Variants of a minibinder against an Mth938 domain-containing protein

Target, the Mth938 domain-containing protein: MMASEQSPKIASVAWGHMEIAGLEPGKDFKLYPGGGRPWDWGETGMRHNPGIRVADVEELLQKGATTIVLSQGMDLKLQIDPATISYLEGKGITVHVAETRKAVDIYNLLAGTTAVGGLFHSTC

Starting binder, 65 residues: MSAEFKRIYGEAFALIVSLIKAGASADEFISGLKAVLAKFGLHYDNHEDDIDEALDDAARWLKNQ

In silico complex, binder last:
């Protein structure tokens, strides 16, 4: 089941402000094949430390992502639990981890040709 | 929000508002926030979630002006 839907392109990224095609601007986003939405850290109790955990990436998988981009923040303060990386790789998911501006570039290169999802945080 | 950040919240909020209005770069936000925290003896690396909360507050306040 190849997703027939494209992952939305990120039009711009700046401190605290991202513009994604078809969505209202915001600071934090979950993006996936066919769409995206604001990433509300309260939903999983997300904090910069210990950072992104398995619960934070599950929706991306449910939406059909086969490649996932995880942003580290624009000052590299957003941590990623190593268990989350192991979990994703164990499911055959290709994972890219990068500073947010680089993460946006990687994601945009993959959008439109790959079932790519991502978690984007545009502050620290 | 941590107790020590609450004591300097007004300074952080005011800086964030001014940087948003100025269209500041990420580097300017980072440098400015580090300087404000250091002025009050706080370390930036201990307050990332506090900073995000203050940023959300400032952005909401500006939207409602």
């Amino acid at each position: 089941m190849m997703a027939s839907e494209q992952s939305p392109k990120i039009a711009s990224v700046a401190w605290g402000h991202m513009e994604i095609a078809g969505l209202e601007p915001g600071k934090d986003f979950k993006l996936y094949p066919g769409g995206g939405r604001p990433w509300d850290w309260g939903e999983t109790g997300m904090r910069h430390n210990p950072g992104i955990r398995v619960a934070d990436v599950e929706e991306l998988l449910q939406k059909g992502a086969t490649t996932i981009v995880l942003s580290q923040g624009m000052d590299l303060k957003l941590q990623i639990d190593p268990a989350t990386i192991s979990y994703l790789e164990g499911k055959g998911i290709t994972v890219h981890v990068a500073e947010t501006r680089k993460a946006v570039d990687i994601y945009n290169l993959l959008a439109g040709t790959t079932a790519v999802g991502g978690l984007f945080h545009s502050t620290c | 929000m941590s107790a020590e950040f609450k004591r300097i919240y007004g300074e952080a909020f005011a800086l964030i508002v001014s940087l948003i209005k100025a269209g500041a770069s990420a580097d300017e936000f980072i440098s400015g926030l580090k300087a404000v925290l250091a002025k009050f003896g706080l370390h930036y690396d201990n307050h990332e979630d506090d900073i995000d909360e203050a940023l959300d507050d400032a952005a909401r306040w500006l939207k409602n002006q």

The site lay mostly on target loops, where Trp15, Met74, His48, Thr123 and Cys124 sat among the charged Lys27, Arg47, Asp75 and Lys77. The binder's second helix faced target Trp15, Met74 and Asp75, and its third helix met the rest. All structures and binding changes described here were computed, not observed in experiments. Edits always name binder residues.

Design 1. The predicted outcome for p.Asp27Glu + p.Leu55Arg, compared with the starting binder, was a large gain. In helix 3, Leu55 had touched only target Lys27; arginine also reached target Trp15 and Thr123 and hydrogen-bonded to the Gly16 backbone. Binder Leu33 and Ile51 settled against target Trp15 as binder Ile30 left it. Binder position 27, in helix 2, made no steady contact before or after. Arginine's reach seemed the likelier cause, though neither edit was tested alone. Both were carried forward in the current lead.

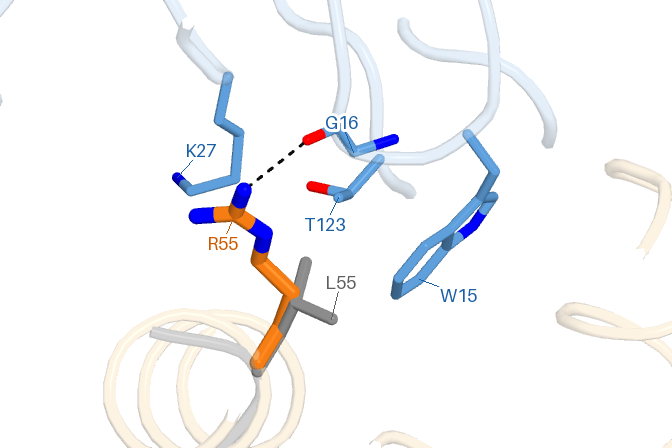
The p.Leu55Arg edit beside target Trp15, Gly16, Lys27 and Thr123, with the old side chain gray, the new one orange and target residues blue. Each close-up shows one of several predicted models, with close polar atoms joined by dashes; some don't hold up in repeat predictions, and the text doesn't count them.

Design 2. The p.Ala26Glu + p.Asp52Val variant, modelled with the target, seemed a far weaker binder than the current lead. Ala26 had rested on target Trp15, and Asp52 had hydrogen-bonded to target Thr123. The variant could not be placed reliably, perhaps because of a charge beside the aromatic ring, the lost hydrogen bond, or both.

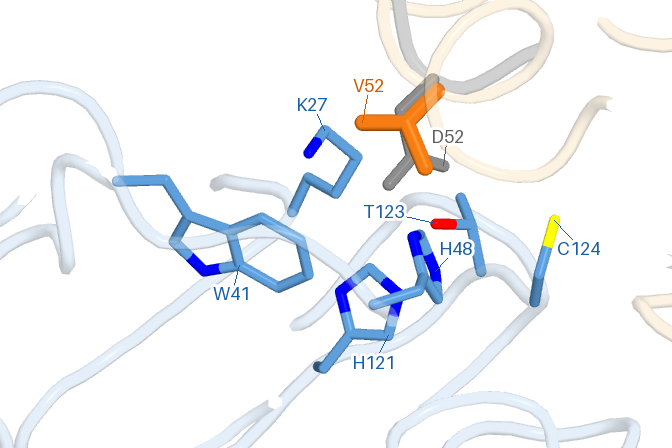
The p.Asp52Val edit, overlaid on the lead's pose, near target His48 and Thr123.

Design 3. The p.Glu48Pro + p.Ile51Lys mutant was expected to bind far less avidly than the current lead. Glu48 had lain against target His48, Lys77 and Cys124, and Ile51 against target Trp15 and Cys124. No dependable complex emerged. Proline may have distorted helix 3, and lysine may have brought charge into a nonpolar contact.

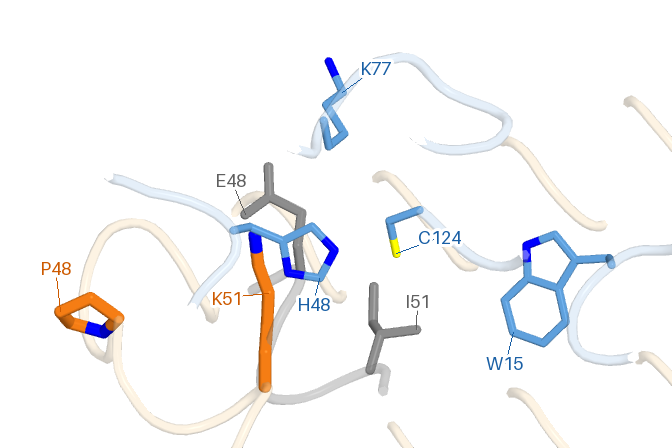
The p.Glu48Pro + p.Ile51Lys edits, overlaid on the lead's pose, near target Trp15, His48, Lys77 and Cys124.

Design 4. On the model's reading, p.Phe29Trp + p.Ile30Lys was a loss for binding. In helix 2, tryptophan kept phenylalanine's contact with target Trp15, and lysine added a salt bridge to target Asp75, which isoleucine had merely touched. However, binder Lys34 lost its own bridge to that aspartate, and binder Arg55 left target Trp15. Despite new hydrogen bonds elsewhere, the exchange apparently did not pay.

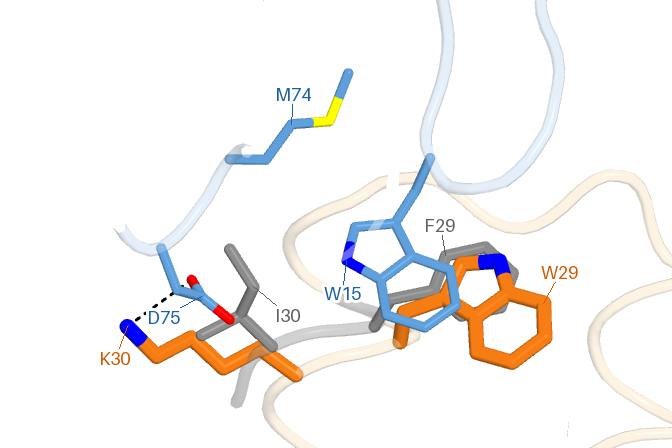
The p.Phe29Trp + p.Ile30Lys edits beside target Trp15, Met74 and Asp75.

Design 5. With p.Asp56Lys, predicted affinity fell far below that of the current lead. Asp56, in helix 3, had formed a salt bridge with target Lys27. The reversal presumably set like charges against each other, and the binder's position became uncertain.

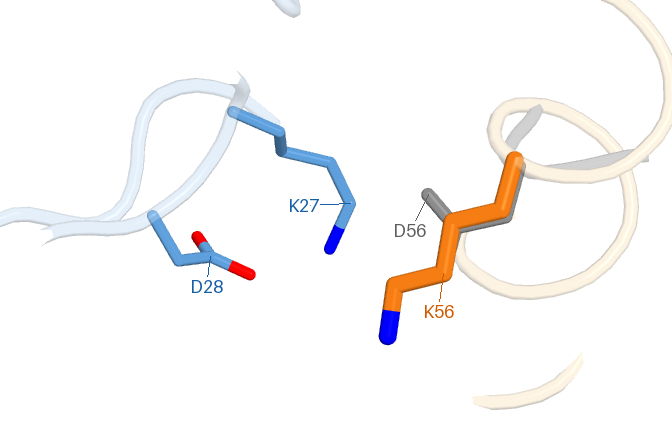
The p.Asp56Lys edit, overlaid on the lead's pose, near target Lys27 and Asp28.

Design 6. The p.Ile30Arg + p.Asp49Ser pair was predicted to make a much worse binder. Ile30 had touched target Asp75, while Asp49 had leaned on target Arg47 and hydrogen-bonded to the backbone and side chain of target His48. No reliable pose was found. Serine may have been too short for those bonds, but its effect could not be separated from arginine's.

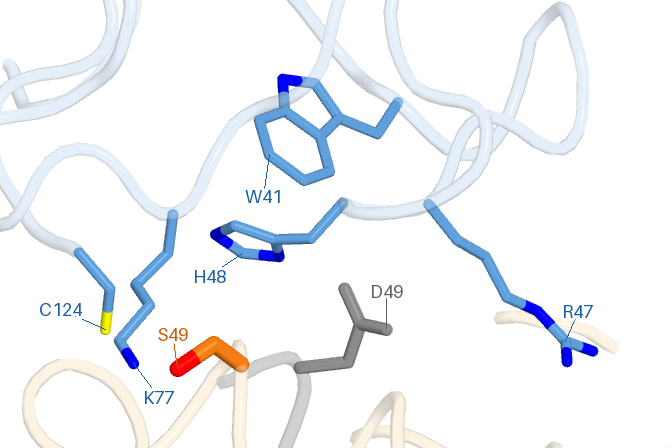
The p.Asp49Ser edit beside target Trp41, Arg47 and His48.

Design 7. The computed outcome for p.Ile51Met, against the current lead, was a loss. Isoleucine had sat against target Trp15 and Cys124, whereas methionine held no steady contact, although binder Asp52 gained a salt bridge to target Lys27. A branched side chain probably filled this spot better than a flexible one.

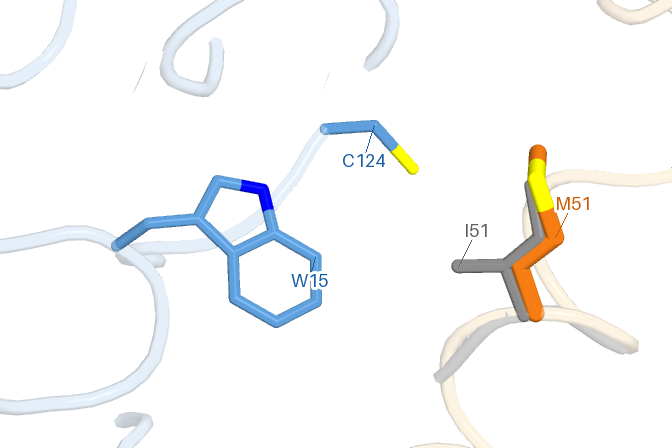
The p.Ile51Met edit beside target Trp15 and Cys124.

Design 8. The p.Phe29His + p.Ile30Met variant appeared in modelling to bind far more weakly. Histidine still met target Trp15, and methionine extended position 30 from target Asp75 to Trp15 and Met74. The contacts did not explain the loss; histidine's greater polarity was one possibility.

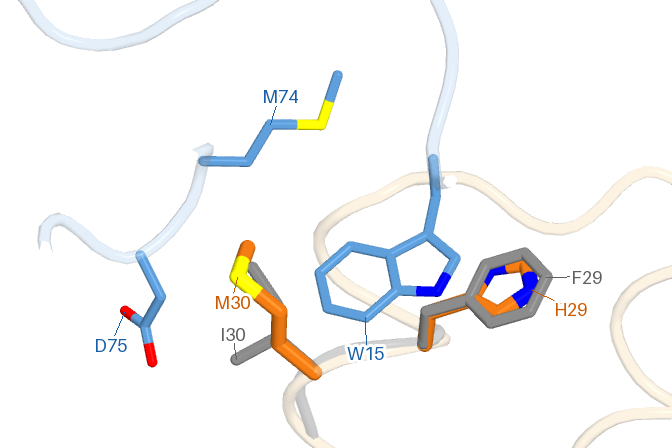
The p.Phe29His + p.Ile30Met edits beside target Trp15, Met74 and Asp75.

Design 9. The p.Ala26Leu mutant was predicted to hold the target much less tightly than the current lead. Leucine kept alanine's contact with target Trp15 and added Met74, so no lost contact accounted for the result. This part of helix 2 may have had room only for a small side chain.

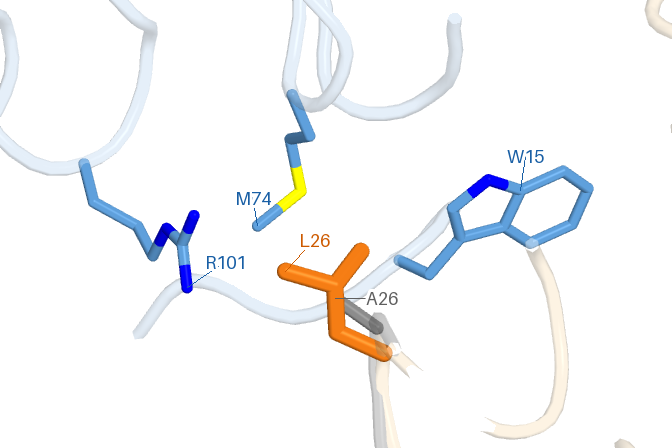
The p.Ala26Leu edit beside target Trp15, Met74 and Arg101.

Design 10. As computed, p.Lys34Ser + p.Asp45Gln was a large loss for binding. Lys34 in helix 2 had paired with target Asp75, and Asp45 in helix 3 with target Lys77. Neutral replacements could not form these salt bridges, which may explain why no convincing complex formed. Each edit's share remained unknown.

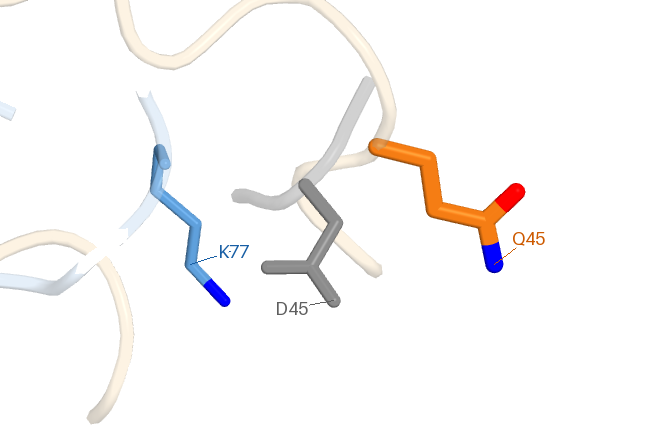
The p.Asp45Gln edit, overlaid on the lead's pose, near target Lys77.

Design 11. With p.Asp52Leu, modelled affinity was sharply lowered relative to the current lead. Leucine could not replace aspartate's hydrogen bond to target Thr123, and the pose was uncertain. Like the valine in design 2, this suggested a site that needed a polar partner.

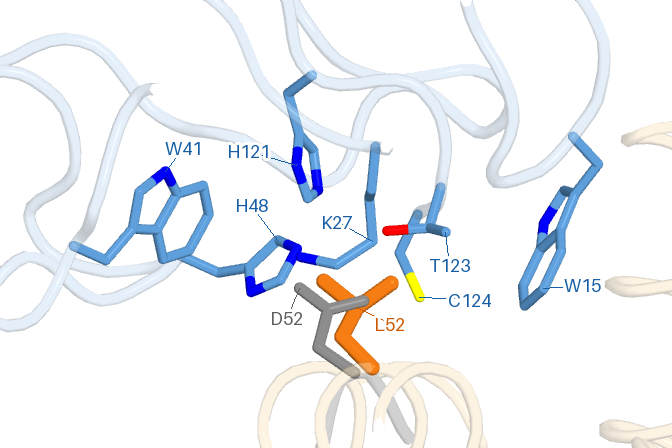
The p.Asp52Leu edit, overlaid on the lead's pose, near target Lys27, His48 and Thr123.

Design 12. The p.Asp49Tyr + p.Arg55Asp pair gave a far worse predicted binder. No trustworthy pose remained. Tyrosine may have crowded target Arg47 and His48, while aspartate lacked arginine's reach and could not donate its hydrogen bond to target Gly16.

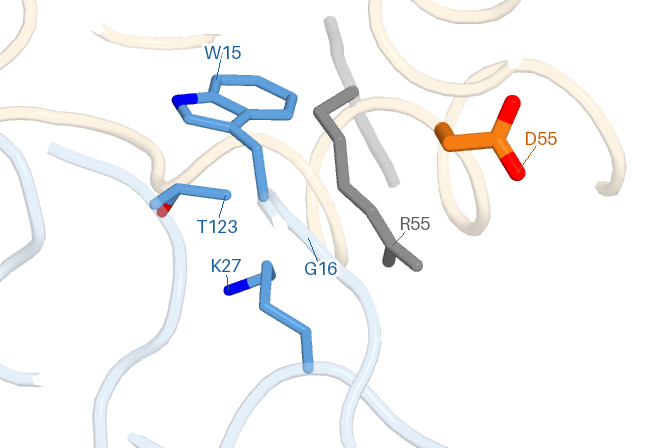
The p.Arg55Asp edit, overlaid on the lead's pose, near target Trp15, Gly16, Lys27 and Thr123.

Design 13. The predicted result of p.Ile30Val + p.Asp56Gln, set against the current lead, was a large loss. Valine shortened the side chain touching target Asp75, and glutamine removed the charge paired with target Lys27. The binder could not be docked with confidence. Losing that salt bridge would fit design 5, though valine may also have contributed.

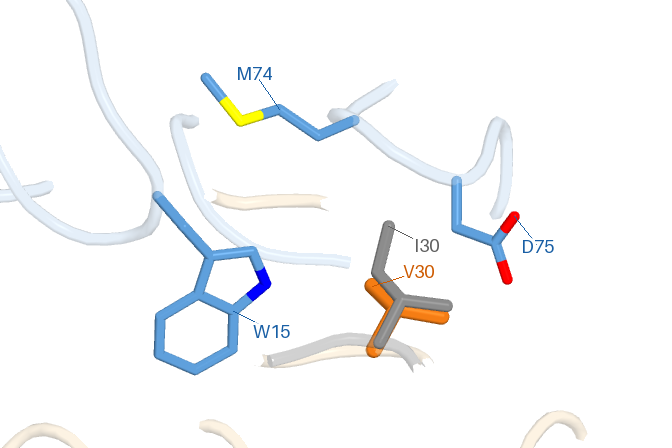
The p.Ile30Val edit, overlaid on the lead's pose, near target Trp15, Met74 and Asp75.

Design 14. The p.Phe29Ile variant, modelled in complex, seemed a much weaker binder. Isoleucine lost phenylalanine's contact with target Trp15, and binder Ile51 also came away from that residue. Hydrophobicity alone was apparently insufficient; the phenyl ring may have both reached the tryptophan and supported neighbouring packing.

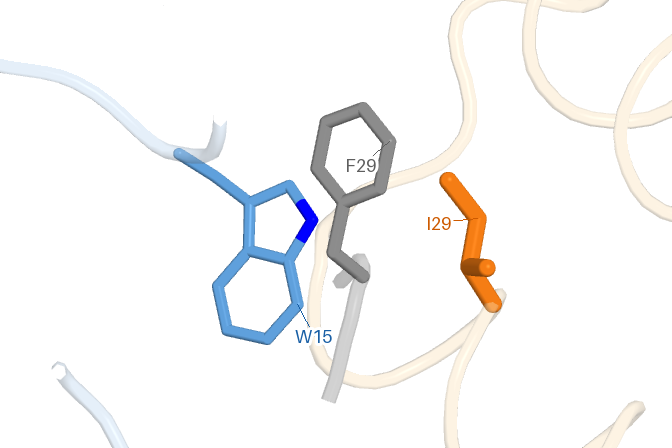
The p.Phe29Ile edit beside target Trp15.

Design 15. The p.Tyr44Arg + p.Arg55Asp mutant was expected to bind much less avidly than the current lead. Tyr44, in helix 3, had lain against target Asp75 and Lys77, and arginine might have been repelled by the latter. As in design 12, aspartate replaced the arginine that reached target Trp15 and Gly16, and the complex was poorly defined. Neither edit was isolated.

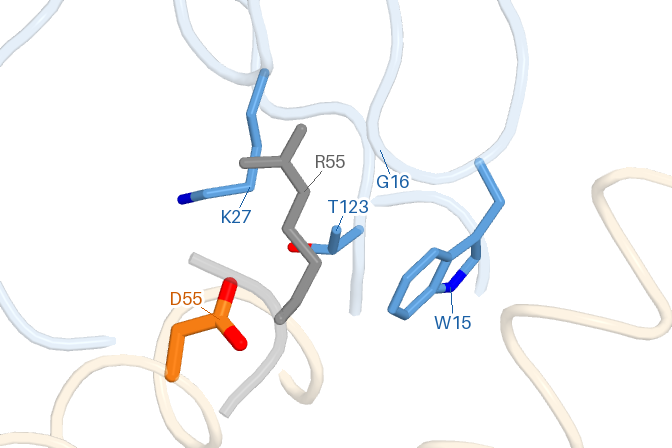
The p.Arg55Asp edit, overlaid on the lead's pose, among target Trp15, Gly16, Lys27 and Thr123.

Design 16. By the model's account, p.Glu48Gln made little difference to binding. Glutamine kept glutamate's contacts with target His48, Lys77 and Cys124, suggesting that the negative charge brought little net benefit despite the nearby lysine. The edit was not kept.

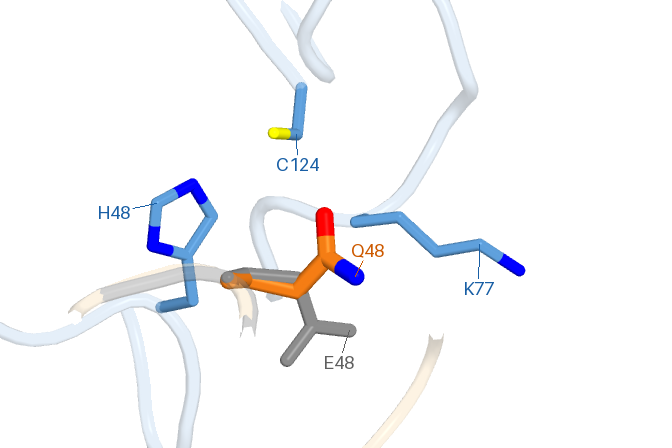
The p.Glu48Gln edit beside target His48, Lys77 and Cys124.

Design 17. With p.Asp49His, computed affinity dropped far below the current lead's. Aspartate had hydrogen-bonded to target His48 beside the positive Arg47; histidine yielded no reliable pose. Consistent with designs 6 and 12, this loop seemed to favor a compact, negatively charged acceptor.

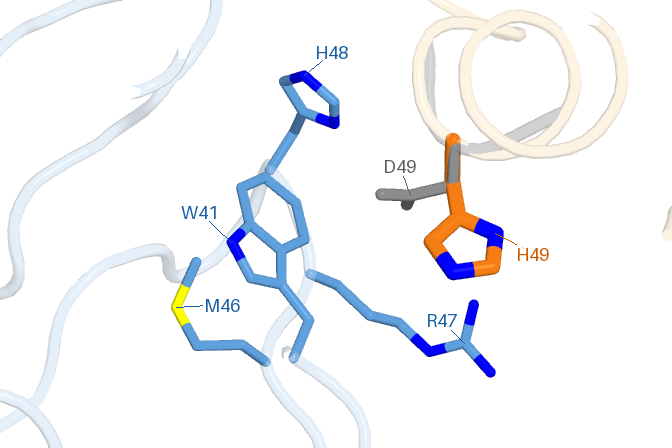
The p.Asp49His edit, overlaid on the lead's pose, near target Arg47 and His48.

Design 18. The p.Arg55Asp + p.Asp56Met pair was predicted to bind far worse. It removed both the arginine that reached target Trp15 and Gly16 and the aspartate paired with target Lys27, leaving the binder's placement doubtful. An acid one position earlier in the helix apparently did not compensate.

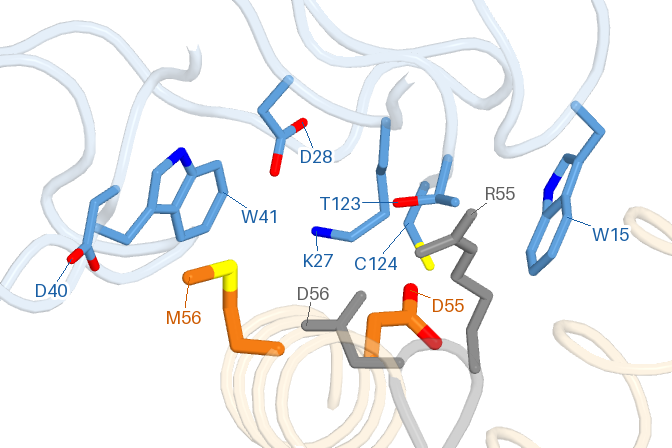
The p.Arg55Asp + p.Asp56Met edits, overlaid on the lead's pose, near target Trp15, Lys27 and Thr123.

Design 19. The predicted outcome for p.Glu48Leu, compared with the current lead, was a gain. Leucine touched target His48, Lys77 and Cys124 just as glutamate had. A nonpolar side chain probably suited the histidine ring, the lysine's hydrocarbon stem and the cysteine better than either glutamate or glutamine. The edit was carried forward.

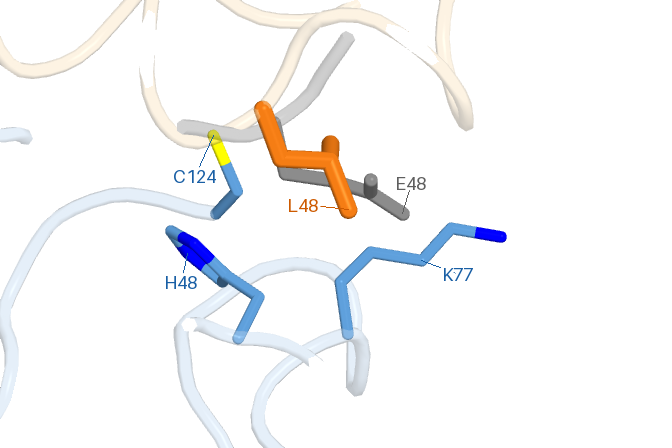
The p.Glu48Leu edit beside target His48, Lys77 and Cys124.

Design 19, carrying p.Asp27Glu + p.Glu48Leu + p.Leu55Arg, ranked best overall and was predicted to bind far better than the start. Its confidently modelled interface also showed salt bridges from binder Glu27 to target Arg101 and from binder Asp49 to target Arg47.

Final binder: MSAEFKRIYGEAFALIVSLIKAGASAEEFISGLKAVLAKFGLHYDNHLDDIDEARDDAARWLKNQ

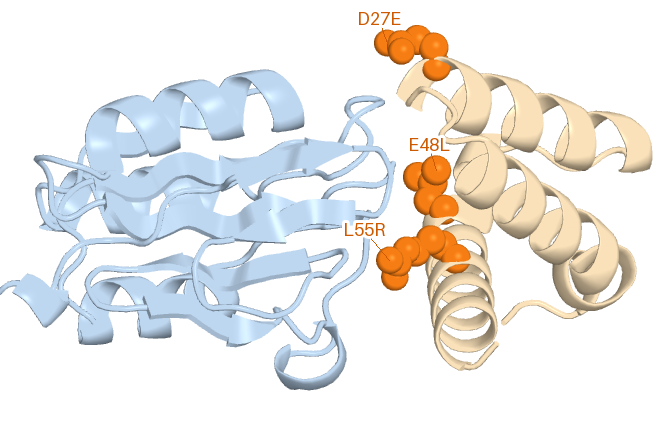
The whole final complex, with the target pale blue, the binder pale orange and side chains that differ from the start as orange spheres.

The predictions favored a close fit around target Trp15, supplied by the binder's small Ala26, aromatic Phe29, aliphatic Leu33 and branched Ile51, with Arg55 reaching the target's Gly16 backbone. Leucine was preferred at binder position 48. They also favored aspartates at binder positions 49, 52 and 56, facing target His48, Thr123 and Lys27 respectively. Support for binder Glu27, Ile30, Lys34, Tyr44, Asp45 and Arg55 came only from paired edits, and Leu33 was never varied. The changes to avoid, on these predictions, were added bulk at binder position 26, loss of the ring at 29 or the branching at 51, and replacement of the acids at 49, 52 and 56.